The target was a ParB/Sulfiredoxin domain-containing protein from Bellilinea.

Target sequence: MLDFQNPFQDSFSGYHGRGNPHHVDSFKQALKLFEHARFSAAFYRLKNALRRRLGRLVDLNRLPASRVSNRHYGGIRAVLIDQIHGTLGRSEDFDDQFHPLDERSRDRWVAIAMLRFQGQPLDAVKLIQVGDHYFVEDGHHRISVARALGQAVVDAEVTVWEVNGGLPWQPQTARGETSAAVPEGSHTRLLGA

Starting minibinder sequence: DIIDEIERLLDELMDTFFRYMDEADRAEEHGRTAETDAILRYYLRKMIEISSEIIRLLRELLA

A model of the two together, with the target as the first chain:
């Protein structure tokens, strides 16, 4: 499957050998990758428009703090990018596939991609786990670059939030877990927008 | 349904476009050959075919 149509895989193979590292070459590669991600965002936006989907990351700030019963350190893990569905912020800088949406992100995004092409290690991202889903606390650009490179996982420092009741982004949870008719989040009212 | 097929064709179009751009970059770096020209023409024809089918399906959706 799935190099994910990453057009840079073949051009990338000679660089990691360290025999021919060029700073200018890594900048050109990083810029090309950014432009690829921006074009991919445009196609994804068109698909979303056909389905009337917004394609936005879920905003964890919609969860009232009173619903969080416990928070504990979950350690450092390899986390599937496909399980990262939300964020504590920056929901306008990236779509839900982590494509960069704004040219103002270019410099930071390209700098991170250059480090990747140069083989430099990057710090683990910071994620919040709620149930089976992850939300970005810090590291949005690193996740976006990783996805553009066709990675399936990222290294993440995870904090686990244990939550009482149903989740505001999961309307189907109203069937079993809320059959007792306790109106958890009744004032947060799915928010609509 | 029709929208599923349009989405699939859009993915194929995007992939074909990037494959074209990769071959064009290769030709610029190493010089054009009859082989690179043939590959570039193949991708252009493929993009035309995909685009035509998308247009046909969009017309169907509007009917």

All structures and outcomes described here came from computational prediction, and real binding may differ.

The first variant changed the binder's Ile6 to Arg and Leu10 to Ile, and the predicted effect was negative. Ile6 had rested against target Leu50, and Leu10 against target Phe43 and Leu46, but the variant could not be placed reliably. A charge beside Leu50, or a side chain that branches closer to the backbone at position 10, may have disturbed this hydrophobic fit. The starting design remained the baseline.

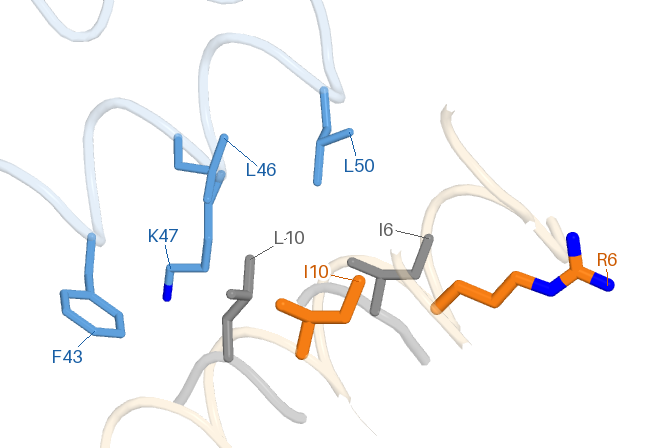
Ile6 to Arg and Leu10 to Ile near target Phe43, Leu46 and Leu50, with old side chains in gray, new ones in orange and target residues in blue. Throughout, dashed lines are the polar contacts of just the one model drawn; the text counts only contacts that most of the models share.

Changing Ile6 to Leu and Met21 to Trp was expected to help, and this variant became the baseline. Leu6 kept the contact with target Leu50. Met21, further along the binder's first helix, had no consistent partner, whereas Trp21 lay against target Glu35 and His36. The pose shifted, and binder Asp1 lost its salt bridge to target Arg51. The broad indole ring plausibly extended the interface, although its contribution was not separated from that of Leu6.

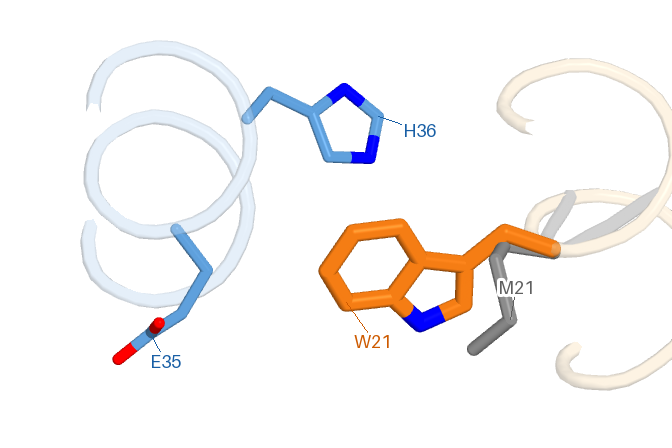
Met21 to Trp beside target Glu35 and His36.

Glu7 to Asp with Phe17 to Leu was level with the baseline by the score and was not kept. Glu7 had touched target Lys47 and Arg51, forming a salt bridge with the latter. In a shifted pose, Asp7 formed salt bridges with both, while Leu17 took over the contact with target Phe39. Each position retained its acidic or hydrophobic character, which may explain the tolerance.

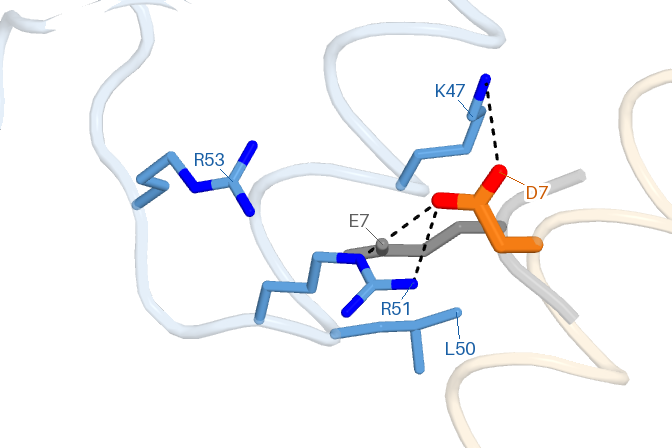
Glu7 to Asp near target Lys47, Arg51 and Arg53.

The variant with Phe17 to Met and Phe18 to Leu was superior by the score, so both mutations were carried forward. Met17 reached target Phe43 as well as Phe39, and Leu18 preserved the old ring's contacts with target His36 and Phe39. As the pose moved, binder Asp22 gained a hydrogen bond to His36 and Leu6 drew away from target Leu50. Aliphatic side chains may have fitted around the target's aromatic rings more easily than the rigid phenylalanines had.

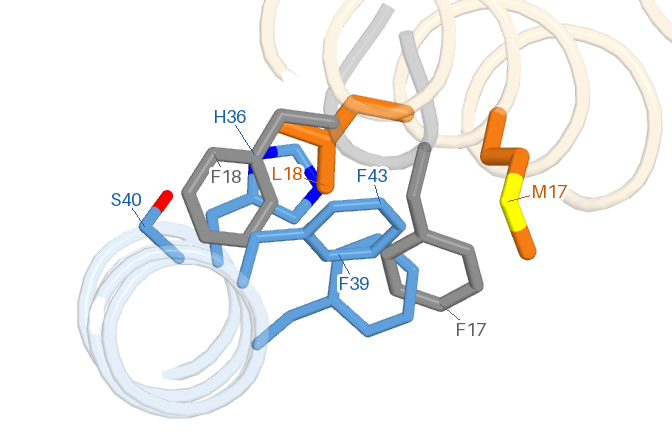
Phe17 to Met and Phe18 to Leu with target His36, Phe39 and Phe43.

Leu13 to Ile and Met17 to Gln together were expected to hurt, and the baseline stood. Ile13 still touched target Phe43, but Gln17 reached only Phe39. A shift restored binder Leu6 to target Leu50, while separating Trp21 from target Glu35 and breaking the hydrogen bond from Asp22 to target His36. A polar amide probably suited this aromatic surface poorly, and isoleucine's lower helix propensity could also have mattered.

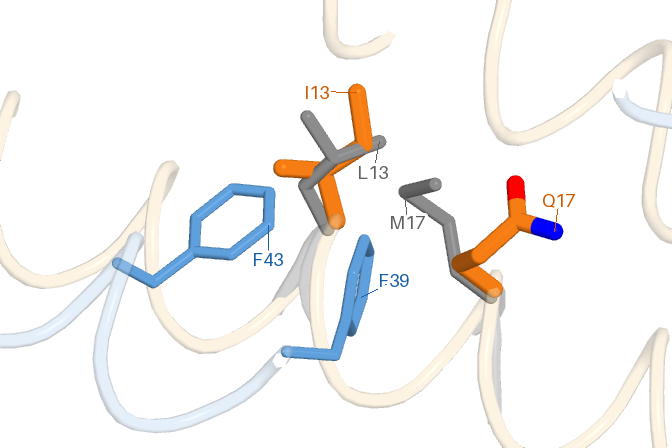
Leu13 to Ile and Met17 to Gln facing target Phe39 and Phe43.

Reverting Leu6 to Ile and Met17 to Phe had a negative predicted effect, and neither was adopted. In the adjusted pose, Ile6 sat against target Leu50, which Leu6 had only grazed, while Phe17 contacted target Phe39 without reaching Phe43. This was consistent with a preference for a flexible hydrophobic side chain at position 17, though either reversion could have been responsible.

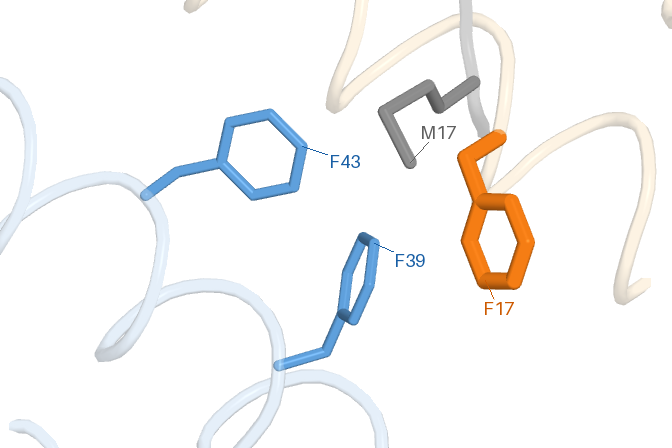
Met17 to Phe near target Phe39 and Phe43.

A variant carrying Leu18 to Phe and Trp21 to Arg was inferior by the score and was set aside. Phe18 touched target His36 and Phe39, as Leu18 had. Trp21 had covered target Glu35, His36 and Phe39, but Arg21 instead lay against the positively charged target Lys32. The pose shifted, binder Leu6 regained target Leu50, and Asp22 lost its hydrogen bond to His36. Exchanging aromatic packing for charge repulsion was a likely cost.

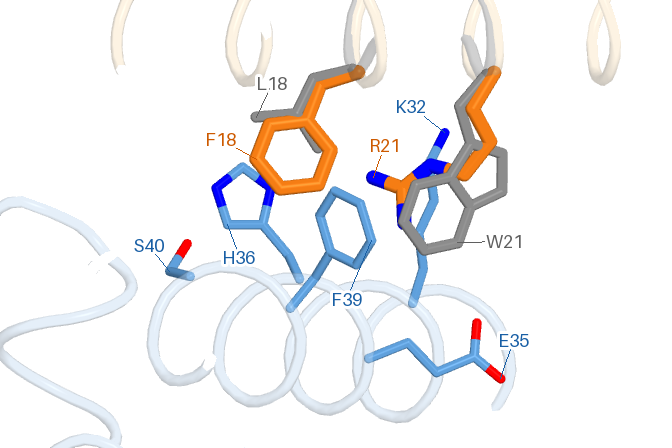
Leu18 to Phe and Trp21 to Arg with target Lys32, Glu35, His36 and Phe39.

For His30 to Glu in the first helix and Met47 to Arg in the second, the predicted effect was positive, and both entered the baseline. Neither position touched the target consistently, before or after. Elsewhere, binder Leu6 recovered its contact with target Leu50 and Met17 lost target Phe43. The contacts offered no clear explanation for the gain.

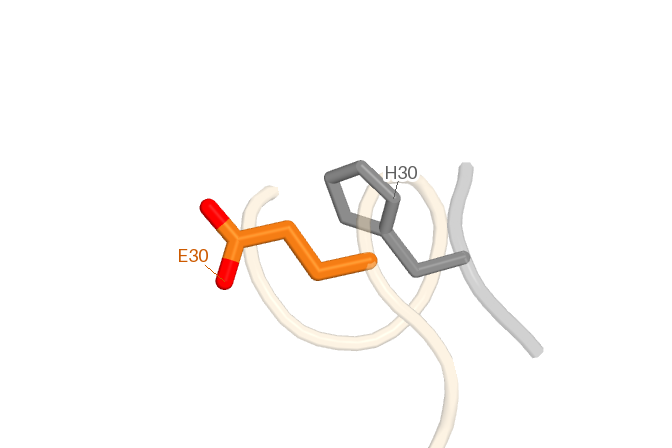
His30 to Glu, with no target residue close enough to be drawn.

Asp11 to Glu combined with Glu29 to Trp was expected to hurt considerably and was discarded. Glu11 kept the salt bridge to target Lys47, but lacked the close packing that Asp11 had made with it. Glu29 had paired with target Lys28, whereas Trp29 rested on target His22 and made a backbone hydrogen bond to it. Binder Glu7 also stopped packing against target Arg51. The new tryptophan contact apparently did not make up for these losses around basic residues.

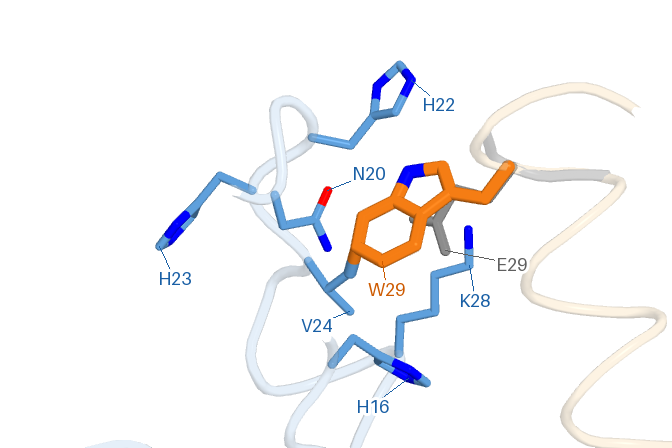
Glu29 to Trp near target His22 and Lys28.

Changing Glu7 to Gln and Met14 to Val gave a variant far inferior by the score, leaving the baseline unchanged. Glu7 had lain against target Lys47 and formed salt bridges with Arg51 and Arg53, and Met14 had spanned target Phe39, Ser40 and Phe43. No dependable pose emerged for the variant. Glutamine removed the complementary charge, and valine was probably too short to cover the same surface, so either could have contributed.

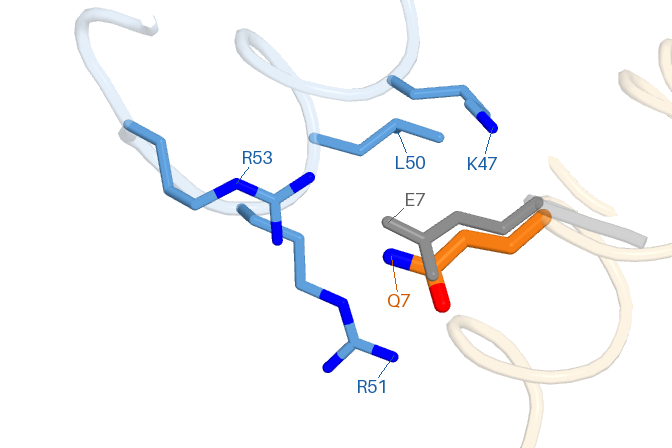
Glu7 to Gln near target Lys47, Arg51 and Arg53.

The predicted effect of Ile3 to Asp with Leu13 to Met was strongly negative, and both were dropped. Ile3 had packed against target Leu50 and Arg51. Asp3 touched only Leu50 and formed no salt bridge with the arginine. Met13 stayed on target Phe43, which binder Met17 also reached in the shifted pose. A carboxylate against leucine was a plausible liability, suggesting that position 3 needed a nonpolar side chain despite the nearby positive charge.

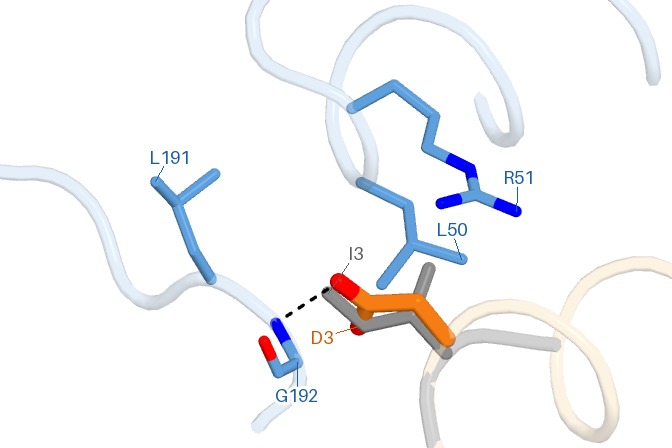
Ile3 to Asp beside target Leu50 and Arg51.

Asp11 to Asn and Leu13 to Tyr were together expected to hurt badly, so the baseline was retained. The original residues had supplied a salt bridge to target Lys47 and packing on target Phe43, respectively, and the variant's placement was too uncertain to assign contacts. Asparagine could not form that salt bridge, and tyrosine may have been too bulky for the space beside Phe43.

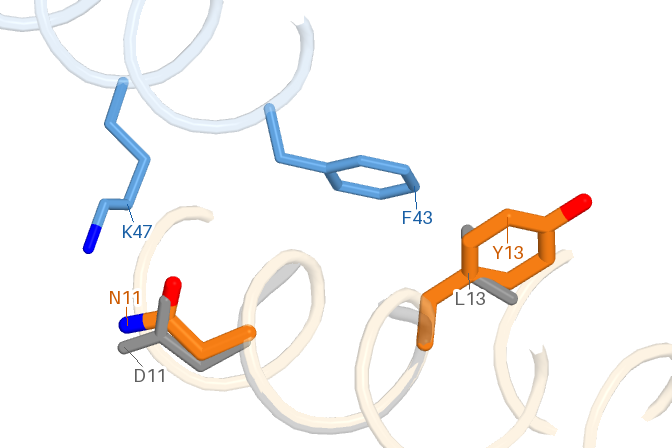
Asp11 to Asn and Leu13 to Tyr near target Lys47 and Phe43.

Ile3 to Val with Leu62 to Ala had an essentially neutral predicted effect and was not carried forward. Val3 preserved the contacts with target Leu50 and Arg51, so a smaller hydrophobic residue seemed sufficient there. Position 62, at the end of the second helix, had no stable target contact with either side chain.

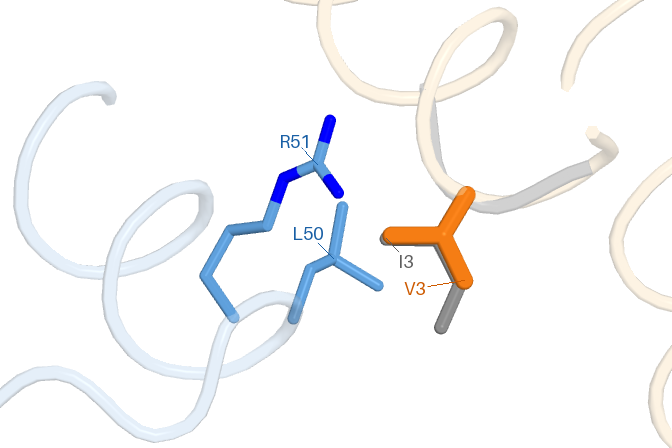
Ile3 to Val against target Leu50 and Arg51.

With Asp4 to Glu and Met14 to Arg, the variant was superior by the score and replaced the baseline. Asp4 had formed a salt bridge with target Arg51, which Glu4 only brushed. Arg14 covered target Phe39, Ser40 and Phe43, just as Met14 had. Arginine's long aliphatic stem can pack like methionine, and its charged tip can interact favorably with aromatic rings, but the contacts alone did not establish the source of the gain.

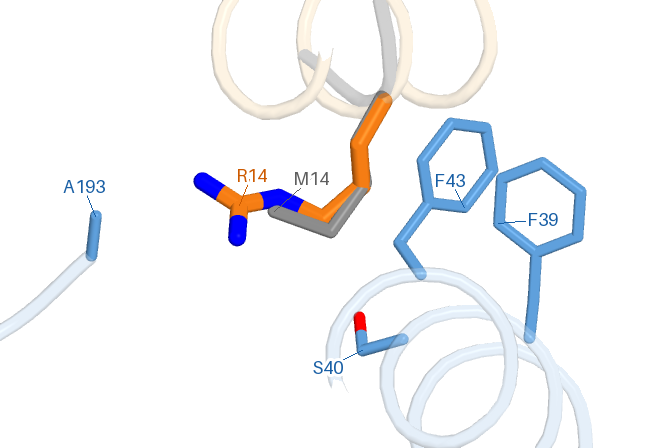
Met14 to Arg with target Phe39, Ser40 and Phe43.

Returning Glu4 to Asp while changing Leu62 to Arg was expected to make little difference, and the baseline was kept. The pose shifted and Asp4 restored the salt bridge to target Arg51, while Arg62 made no lasting contact. That bridge therefore seemed dispensable, which pointed indirectly to Arg14 as the more useful mutation of the preceding pair.

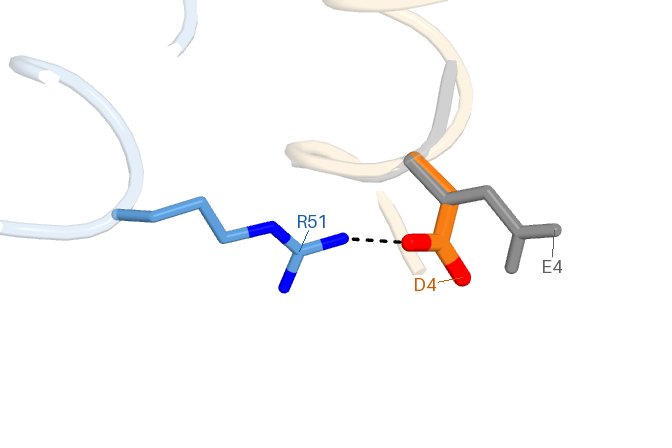
Glu4 to Asp beside target Arg51.

The variant with Leu6 to Phe and Leu13 to Val was much inferior by the score and was rejected. The binder adopted a different pose: position 6 moved from target Leu50 to Phe39 and Phe43, and position 13 from target Phe43 to His36. Enlarging one side chain while shortening the other may have spoiled the pattern that held the helix in register.

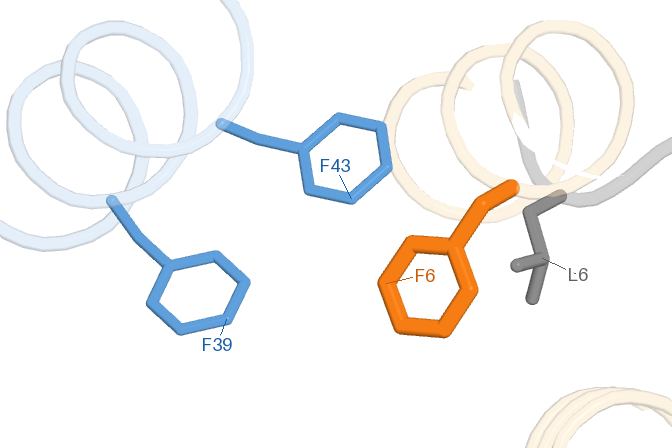
Leu6 to Phe with target Phe39 and Phe43.

Asp11 to Glu paired with Asp22 to Asn had a large negative predicted effect and was not retained. Glu11 again kept the salt bridge to target Lys47 without the packing. Asp22 had been at the fringe of target His36, whereas Asn22 hydrogen-bonded to target Lys32. Binder Arg14 gained a hydrogen bond to target Ser40, but Asp1 lost its salt bridge to target Arg51 and Glu7 its contact with Lys47. The repeated setback with Glu11 suggested that side-chain length mattered there, although the mutation was never tested alone.

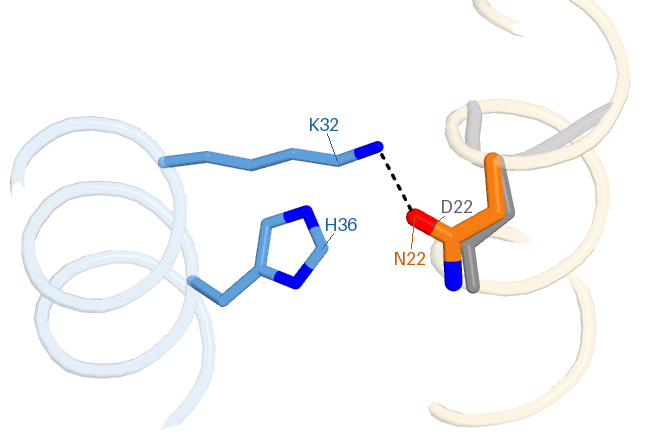
Asp22 to Asn near target Lys32 and His36.

Leu6 to Ala with Glu7 to Phe was expected to hurt severely, and the baseline held. Leu6 had covered target Leu50, and Glu7 had packed on target Lys47 and Arg51 while pairing with the arginine's charge. The variant had no trustworthy pose, plausibly because it removed both hydrophobic packing and charge complementarity from the same end of the helix.

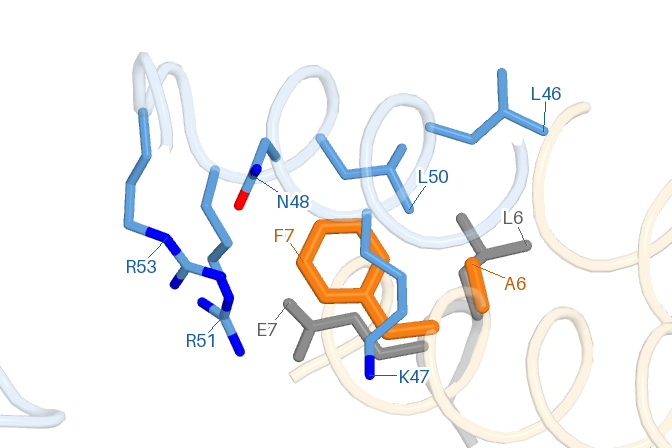
Leu6 to Ala and Glu7 to Phe near target Lys47, Leu50 and Arg51.

The best design overall carried Asp4 to Glu, Ile6 to Leu, Met14 to Arg, Phe17 to Met, Phe18 to Leu, Met21 to Trp, His30 to Glu and Met47 to Arg. It was far superior to the starting design by the score, and its interface was predicted with confidence.

Final sequence: DIIEELERLLDELRDTMLRYWDEADRAEEEGRTAETDAILRYYLRKRIEISSEIIRLLRELLA

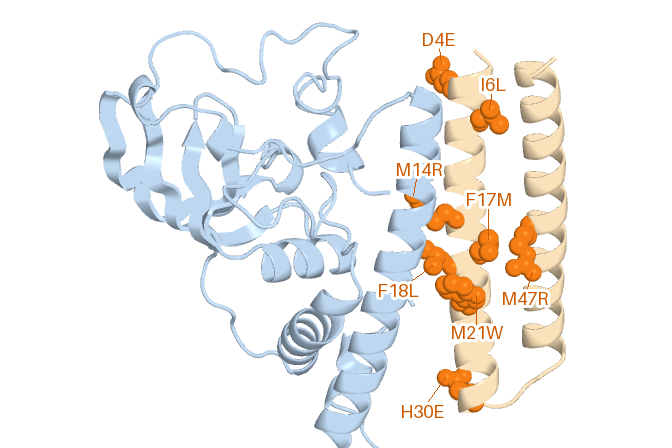
The final complex, with the target in pale blue, the binder in pale orange and side chains that differ from the start as orange spheres.

The predictions favored a binder helix laid along the target's helical face from Lys32 to Arg51, with a largely nonpolar stripe bordered by acids. Binder positions 3 and 6 suited medium-sized aliphatic residues against target Leu50, while Leu10 and Leu13 covered target Phe43. Position 14 suited a long side chain, with Arg apparently preferred, across target Phe39, Ser40 and Phe43. Met17, Leu18 and Trp21 formed the favored combination over target His36 and Phe39. Along the edge, the predictions favored Glu or Asp at position 7 for target Arg51 and Asp at position 11 for target Lys47. Binder Asp1 and Asp25 added salt bridges to target Arg51 and Lys32, respectively, while positions 4 and 62 appeared tolerant.

Because mutations came in pairs, the cautions were inferences. The predictions disfavored variants that removed the charge at position 7 or 11, lengthened Asp11 or replaced Leu13. They also argued against a charge beside target Leu50, a much larger or smaller residue at position 6, a short one at 14, a polar one at 17, and a positive charge at 21 next to target Lys32.